Biochemist: The target is a fibronectin type-III domain of the collagen alpha-1(VII) chain: APRDLVLSEPSSQSLRVQWTAASGPVTGYKVQYTPLTGLGQPLPSERQEVNVPAGETSVRLRGLRPLTEYQVTVIALYANSIGEAVSGTARTTALE

The starting antibody Fv, numbered sequentially along each chain, is: VH: QVQLVQSGAEVKKPGASVKVSCKASGYIFLLNDYNWMRQAPGQGLEWMGWIDPILGTKTYADKFQGRVTFTLDTSISTAYMELSRLRSDDTAVYYCARAIFKGQGYFLDKWGQGTLVTVSS VL: DVVMTQSPLSLPVTLGQPASISCRSSQSLLKRNGDSSLHWYLQKPGQSPQLLIYLVSKRAWGVPDRFSGSGSGTDFTLKISRVEAEDVGVYYCMQTAQDPATFGQGTKLEIK

Modelled complex:
């Protein structure tokens, strides 16, 4: 599983995501991100995801809503399985 | 080959519960969300909610809140929907489907074959 | 909830002729990236629904090019350029732009 998830450098429409590489023969990572309501509920209609190559352990998420808390989940991918996911939250900044 | 195979038809009395299974094969079960729909005889499709197998989060449509429960058994790649306190207007074919997320949306690319649940007194 | 209104609800068509199905939403389905989260399904007699078109205009794998989708925002159209016998069934539009996801009432296509 990826470890040590760090969400940082928010802008009004982006966030930086970093993690420590998962062990074993990782074929890539999937990063899912979903805005949360004021009550912390994820919205299925708004979930997005990106794929990240196996040799990378960071990505910048773009196209996010301003002043919005996002739940971010990183999933290690293997040929026929997945590793445990790691998840955290961060908020984008106000639109200037 | 990607498949979702559902459990067989059920006949229930009002007040009972039903649990429908949806077994996935041909792909990694945990990588997709599972949606549930139903279709009353001669009627259109109705979304009941979804479950995220990785985080365990669930969203139920308001109409079913308090009566429906989604669960999973990841060891056998199976999603379940349980509907309680059945009424005659719950008679319907119940479908599971997997969600594919693309861009800023999702769509249901594979559906189970459906499970007829008949509720009669 | 977003209400999806299809028209017509019944669509008899002569083999080989074009068909057109409209779907209108009560609220915009437009996402920030410019896509609209509107999808089309066909339910053939006795079968479960199958995906035809996703994100307004993209054909699912294996769907013939006689099917096309168009529209934006609140008004969407599915077209079949030449109807074949295998196209018989009920067509549904579905929105996933807002929770809960909702379907149109269905359009039953029949060969006359």
């Amino acid at each position: 599983a990826p470890r040590d998830l760090v969400l940082s450098e928010p802008s009004s429409q982006s966030l930086r995501v970093q993690w420590t590489a998962a062990s074993g023969p990782v074929t890539g990572y999937k990063v899912q991100y979903t805005p949360l309501t004021g009550l912390g509920q994820p919205l299925p209609s708004e979930r997005q995801e990106v794929n990240v190559p196996a040799g990378e352990t960071s990505v910048r998420l773009r196209g996010l809503r301003p002043l919005t808390e996002y739940q971010v989940t990183v999933i290690a991918l293997y040929a026929n399985s997945i590793g445990e996911a790691v998840s955290g939250t961060a908020r984008t900044t106000a639109l200037e | 080959q990607v498949q979702l195979v559902q459990s067989g038809a059920e006949v229930k009395k009002p007040g009972a519960s039903v649990k429908v299974s949806c077994k996935a094969s041909g792909y990694i079960f945990l990588l997709n969300d599972y949606n549930w729909m139903r279709q009353a005889p001669g009627q259109g499709l109705e979304w009941m909610g979804w479950i995220d197998p990785i985080l365990g989060t669930k969203t139920y449509a308001d109409k079913f809140q308090g009566r429906v429960t989604f669960t999973l058994d990841t060891s056998i790649s199976t999603a379940y929907m349980e509907l309680s306190r059945l009424r005659s207007d719950d008679t319907a074919v119940y479908y599971c489907a997997r969600a594919i997320f693309k861009g800023q949306g999702y769509f249901l690319d594979k559906w189970g074959q459906g499970t007829l649940v008949t509720v009669s007194s | 909830d977003v209400v999806m209104t299809q028209s017509p609800l019944s669509l008899p068509v002569t083999l080989g002729q074009p068909a057109s199905i409209s779907c209108r939403s009560s609220q915009s389905l437009l996402k920030r990236n410019g896509d609209s989260s509107l999808h089309w399904y066909l339910q053939k007699p006795g079968q479960s629904p199958q995906l035809l078109i996703y994100l307004v205009s993209k054909r699912a794998w294996g769907v013939p090019d006689r099917f096309s989708g168009s529209g934006s925002g609140t008004d969407f159209t599915l077209k079949i350029s030449r109807v074949e016998a295998e196209d018989v069934g009920v067509y549904y539009c579905m929105q996933t732009a807002q929770d809960p996801a909702t379907f149109g009432q269905g359009t039953k296509l029949e060969i006359k």

Structural biologist: All structures and binding changes here are computed predictions, not laboratory measurements.

Biochemist: After heavy L31->H and light R32->D, how well does this antibody bind?

Structural biologist: Far less well, by prediction. Heavy L31 originally rests against target K30, L77 and I82, while light R32 forms a salt bridge with target E46. The variant cannot be placed reliably on the target. A polar ring beside hydrophobic residues or an acid facing another acid could each be responsible.

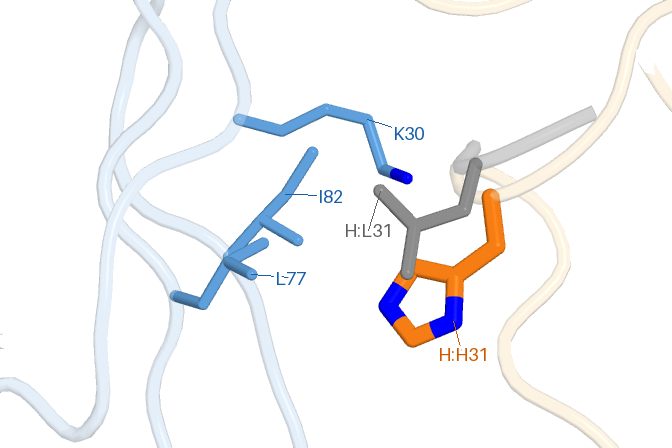
Heavy L31->H is overlaid on the earlier pose near target K30, L77 and I82, with the old side chain gray, the new one orange and target residues blue. Dashes in these pictures mark polar contacts in a single prediction; the text goes by what most predictions agree on, which may be fewer bonds.

Biochemist: Tighter or looser binding after heavy L55->F?

Structural biologist: Looser, in the model. Leucine only grazes target Q71, T73 and S87. Phenylalanine settles against target T73 and A85, but heavy L31 loses target L77, so the added packing may come at a cost elsewhere.

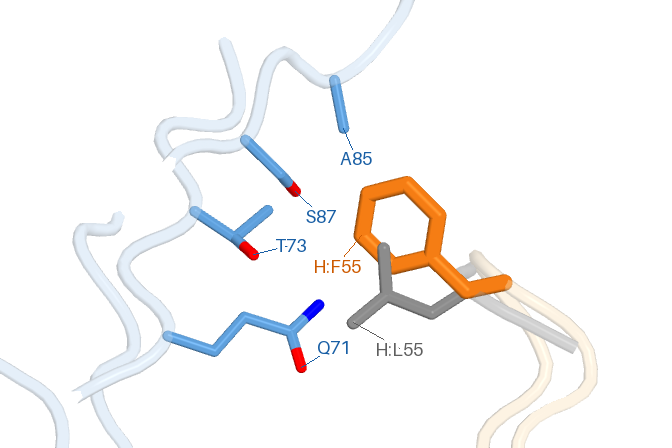
Heavy L55->F is shown with target Q71, T73, A85 and S87.

Biochemist: Is binding preserved, improved or reduced following heavy L30->H?

Structural biologist: Predicted binding is reduced. Both side chains lie against target I82, though the more polar histidine is probably a poorer partner for it. Heavy L31 also loses its contact with target L77.

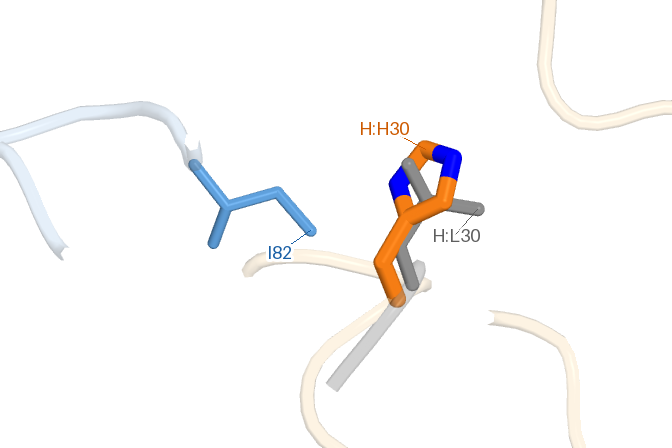
Heavy L30->H appears beside target I82.

Biochemist: Would dropping heavy L55->I with heavy F101->W from the panel mean missing a better binder?

Structural biologist: No, drop it; computed binding declines. Heavy I55 sits more closely on target S87, and heavy T59 gains a hydrogen bond to the backbone of target P42. However, where heavy F101 meets target R47 and E49, tryptophan keeps only R47, and heavy L31 loses target L77. Neither mutation can be blamed alone.

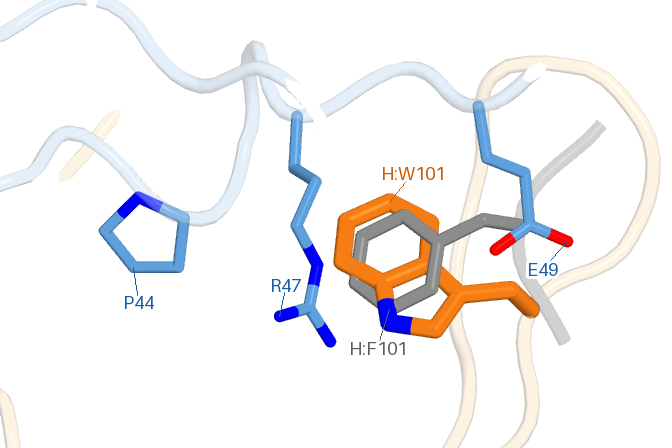
Heavy F101->W is shown with target P44, R47 and E49.

Biochemist: Is the variant with heavy L55->D and light A97->L stronger than the running best?

Structural biologist: No, it is predicted to be far weaker. Both original residues make only glancing contact, light A97 with target S45 and E46. No dependable binding arrangement emerges, so a misplaced charge or crowding by the new leucine remains a guess.

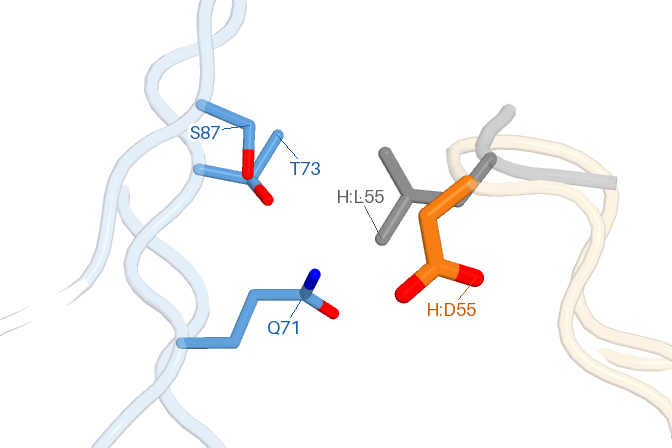
Heavy L55->D is overlaid on the earlier pose near target Q71, T73 and S87.

Biochemist: How well does it bind after light R32->I and light A97->T?

Structural biologist: Less well than before, the prediction says. Light T97 adds a backbone hydrogen bond to target S45. But isoleucine gives up the arginine's salt bridge to target E46 and its hydrogen bond to the backbone of target G63, and heavy L31 loses target L77. Those losses plausibly outweigh the gain.

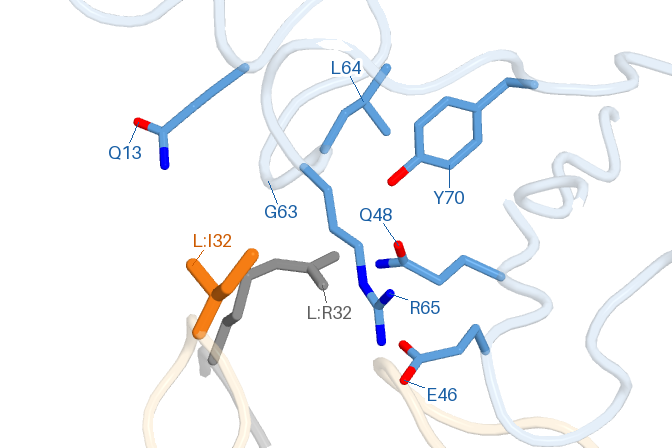
Light R32->I is shown with target residues including E46, G63 and R65.

Biochemist: Tighter or looser with heavy D33->W and light D99->F?

Structural biologist: Much looser, as modelled. Heavy D33 pairs with the positive charge of target R47, and light D99 hydrogen bonds to both the backbone and side chain of target S45. These bulky aromatics cannot do an aspartate's job, which may be why the variant has no trustworthy placement.

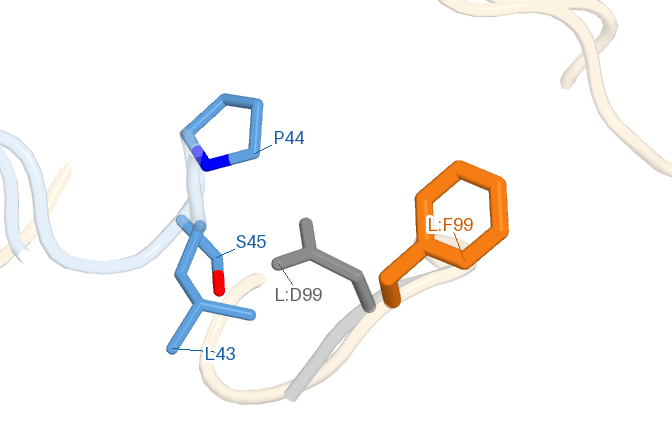
Light D99->F appears with target L43, P44 and S45.

Biochemist: Does heavy F101->I preserve, improve or reduce binding?

Structural biologist: It improves predicted binding and becomes the running best. In the third heavy loop, isoleucine keeps the ring's contacts with target R47 and E49 and adds Q48. Heavy D33 now also presses against target R47, heavy W50 reaches target P42, and heavy I28 trades target N80 for I82. The smaller, branched side chain may let neighboring loops seat better.

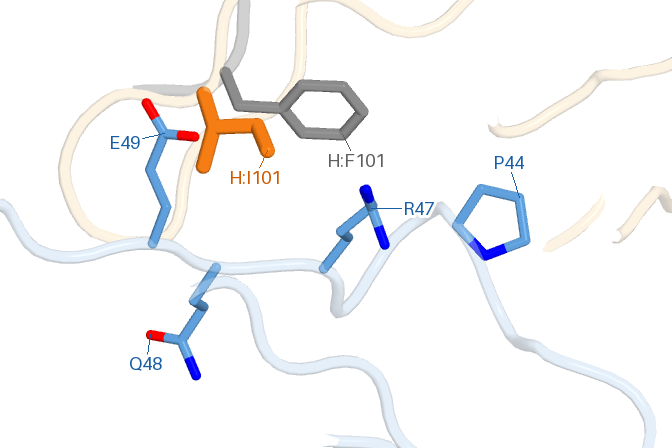
Heavy F101->I is shown with target P44, R47, Q48 and E49.

Biochemist: If I drop heavy Y106->F with light D99->S, am I missing a better binder?

Structural biologist: No, expected binding falls sharply. In the running best, heavy Y106 lies against target P44 and R47, and light D99 holds target S45. The variant's position is too uncertain to read new contacts. Serine may be too short to keep the aspartate's hydrogen bonds, though the missing tyrosine hydroxyl could also matter.

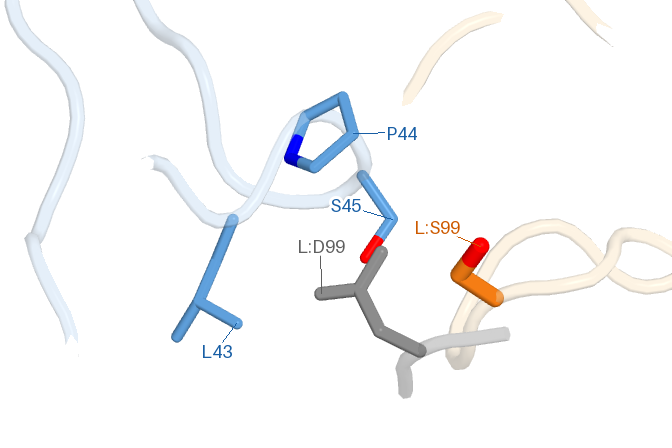
Light D99->S appears with target L43, P44 and S45.

Biochemist: Is the heavy L55->Y variant a stronger binder than the running best?

Structural biologist: No, far weaker in the prediction. Leucine now rests on target Q71, while the tyrosine variant yields no credible docking. Together with the phenylalanine result, this suggests that the spot accommodates aromatic rings poorly.

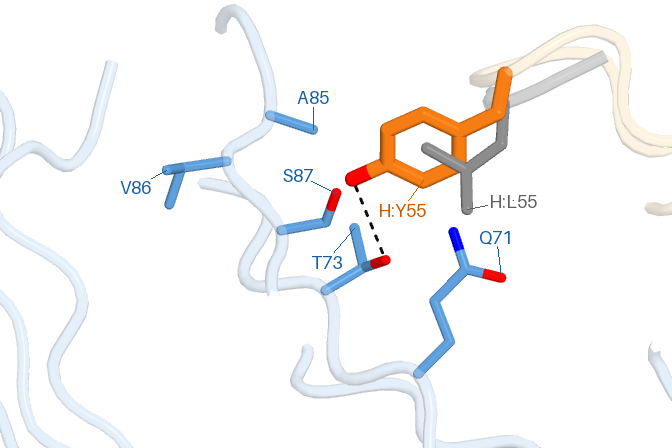
Heavy L55->Y is shown with target Q71, T73, A85, V86 and S87.

Biochemist: After heavy I101->Y and heavy G103->L, how well does it bind?

Structural biologist: Better than before, by prediction, so both mutations enter the running best. Tyrosine keeps target R47 and E49 but loses Q48, which heavy L103 only brushes, as glycine does. Heavy T59 gains target P44, while heavy Y106 loses target R47. These contacts do not readily explain the improvement.

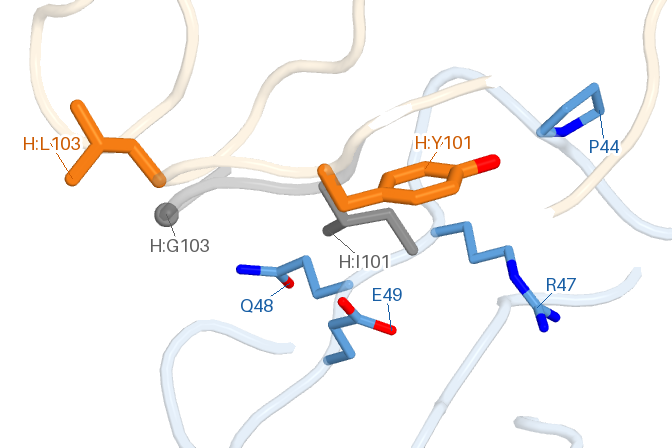
Heavy I101->Y and G103->L appear with target P44, R47, Q48 and E49.

Biochemist: Tighter or looser after light D99->L?

Structural biologist: Predicted binding is much looser. Aspartate nestles against target L43, P44 and S45, hydrogen bonding to the last. Leucine is similar in size, but its side chain cannot make those bonds, and the variant finds no reliable position. As a lone mutation, it is the clearest sign that this polar contact matters.

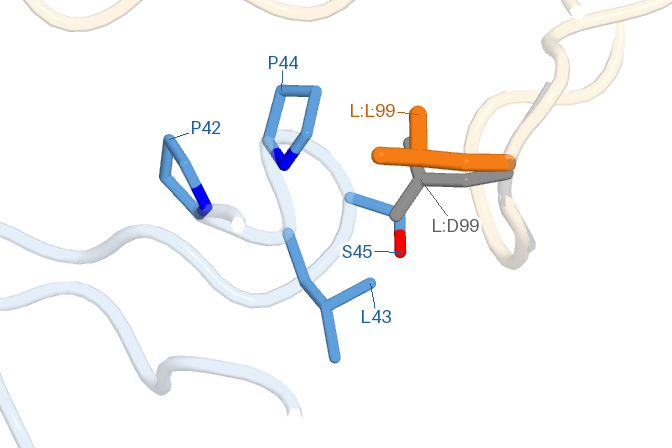
Light D99->L is overlaid on the earlier pose near target P42, L43, P44 and S45.

Biochemist: Is binding preserved, improved or reduced following heavy L31->D and heavy L103->I?

Structural biologist: Greatly reduced, in the model. Heavy D31 forms a salt bridge with target K30 and keeps I82, but gives up the leucine's packing on target I75 and L77. Heavy I103 makes no consistent contact, and heavy D33 loses its packing on target R47. The new charge pair seems not to repay the lost hydrophobic contact, although either mutation may contribute.

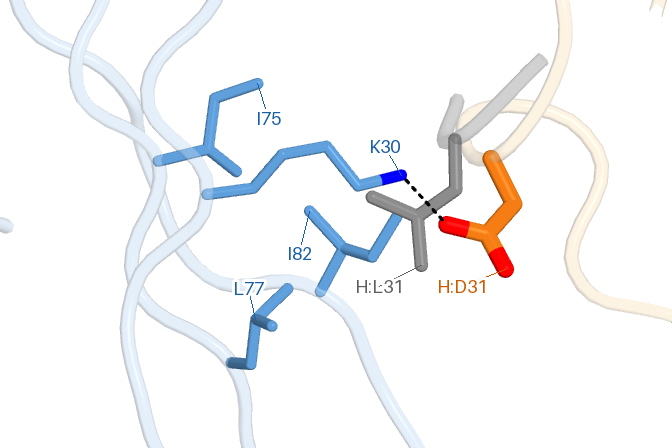
Heavy L31->D is shown with target K30, I75, L77 and I82.

Biochemist: Would dropping heavy Y101->I with heavy G105->S mean missing a better binder?

Structural biologist: Yes, keep it; it is predicted to bind better and becomes the running best. Isoleucine again spans target R47, Q48 and E49, and heavy Q104 also meets target Q48, though heavy L31 loses target I75. Neither glycine nor serine at heavy 105 touches the target consistently. Serine might restrain the loop, but its share is not isolated.

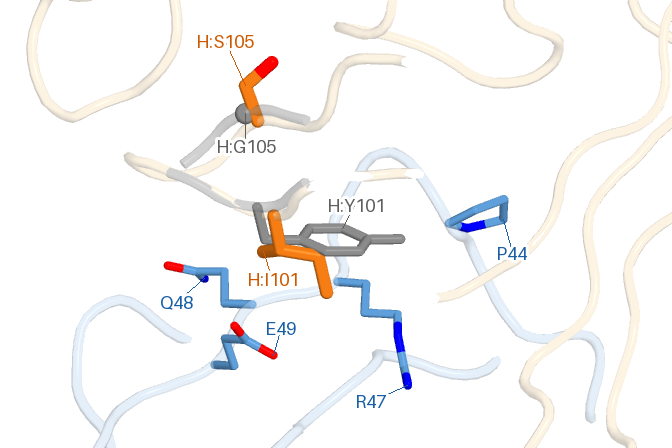
Heavy Y101->I and G105->S appear with target P44, R47, Q48 and E49.

Biochemist: Is heavy I54->R with light R32->K stronger than the running best?

Structural biologist: No, weaker as computed. Heavy R54 keeps the isoleucine's contact with target I75, adds I82 and hydrogen bonds to Q32, but brings a positive charge close to target R47. Among other shifts, heavy L31 loses target K30 and L77. Light R32 only skims the target by now, whereas lysine bonds to the backbone of target L64. Repulsion and disturbed packing may outweigh the new bonds.

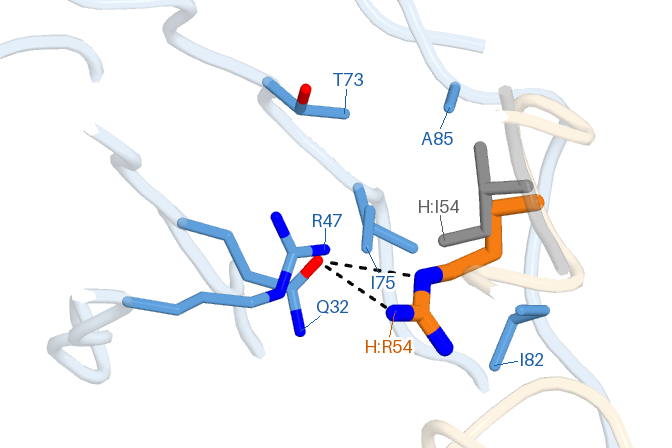
Heavy I54->R is shown with target residues including Q32, R47, I75 and I82.

Biochemist: How well does it bind after heavy W50->M and heavy D52->W?

Structural biologist: Far less well, according to the prediction. Methionine keeps target P44 and R47 but loses P42. Heavy W52 lies against target T34 and R47, without the aspartate's salt bridge to R47. Heavy T57 picks up target P42, but heavy T59 loses its hydrogen bond there and its contact with target Q41. The missing salt bridge is a likely contributor.

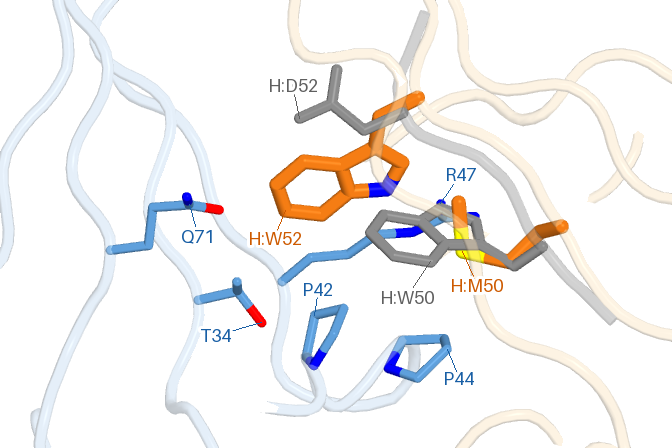
Heavy W50->M and D52->W appear with target T34, P42, P44, R47 and Q71.

Biochemist: Tighter or looser after heavy D33->E and light R32->N?

Structural biologist: Looser, by prediction. Glutamate retains both the packing and the salt bridge with target R47, and light N32 stays as peripheral as the arginine. Heavy T59 loses target Q41, but otherwise the contacts offer little explanation.

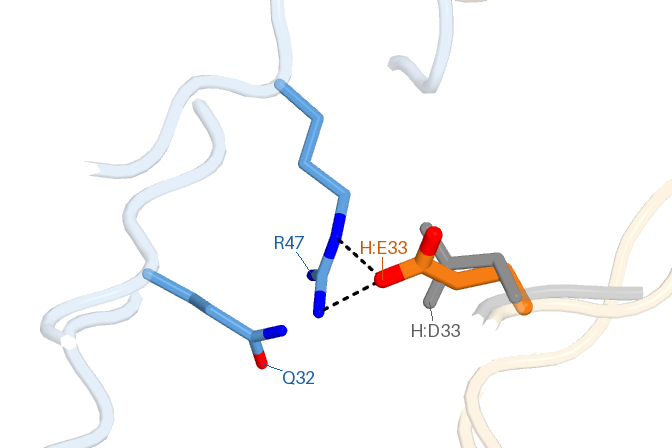
Heavy D33->E is shown with target Q32 and R47.

Biochemist: Which variant comes out best overall?

Structural biologist: The one carrying heavy F101->I, G103->L and G105->S relative to the start. It is predicted to bind far better than the starting antibody, with a confidently modelled interface: VH: QVQLVQSGAEVKKPGASVKVSCKASGYIFLLNDYNWMRQAPGQGLEWMGWIDPILGTKTYADKFQGRVTFTLDTSISTAYMELSRLRSDDTAVYYCARAIIKLQSYFLDKWGQGTLVTVSS VL: DVVMTQSPLSLPVTLGQPASISCRSSQSLLKRNGDSSLHWYLQKPGQSPQLLIYLVSKRAWGVPDRFSGSGSGTDFTLKISRVEAEDVGVYYCMQTAQDPATFGQGTKLEIK

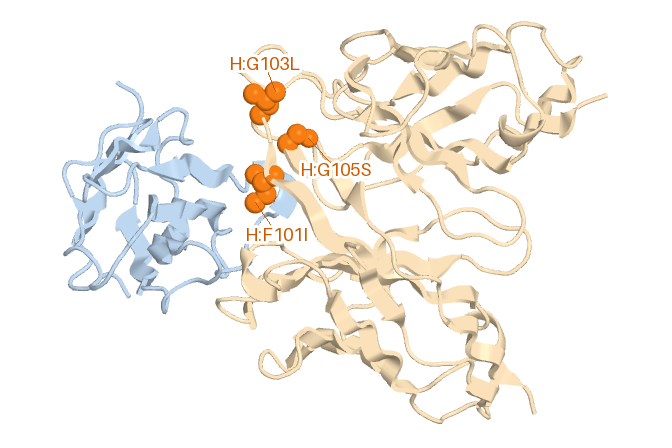
The whole final complex shows the target in pale blue, the antibody in pale orange and side chains differing from the start as orange spheres.

Biochemist: What does this target want from a binder?

Structural biologist: The predictions favor a grip on the target stretch from Q41 to E49. Target R47 takes salt bridges from heavy D33 and D52, while target P44 is surrounded by the aromatic heavy W47, W50 and Y106. Light D99 hydrogen bonds to target S45, light K31 pairs with target E46, and heavy T59 bonds to the backbone of target P42.

At heavy 101, they favor isoleucine lying along target R47, Q48 and E49, though tyrosine also appears in an improved variant. Heavy L103 and S105 seem to help as a pair, perhaps through loop shape. Aliphatic side chains suit the second patch, where heavy I28, L30, L31 and I54 cover target I75, L77 and I82. At heavy 55, no variant with a replacement matches leucine.

The predictions argue against aromatic rings at heavy 55, polar residues on the hydrophobic patch, positive charge near target R47, and replacing the aspartates at heavy 33, heavy 52 or light 99. Single mutations support those warnings at heavy 30, heavy 55 and light 99; the rest are inferred from pairs.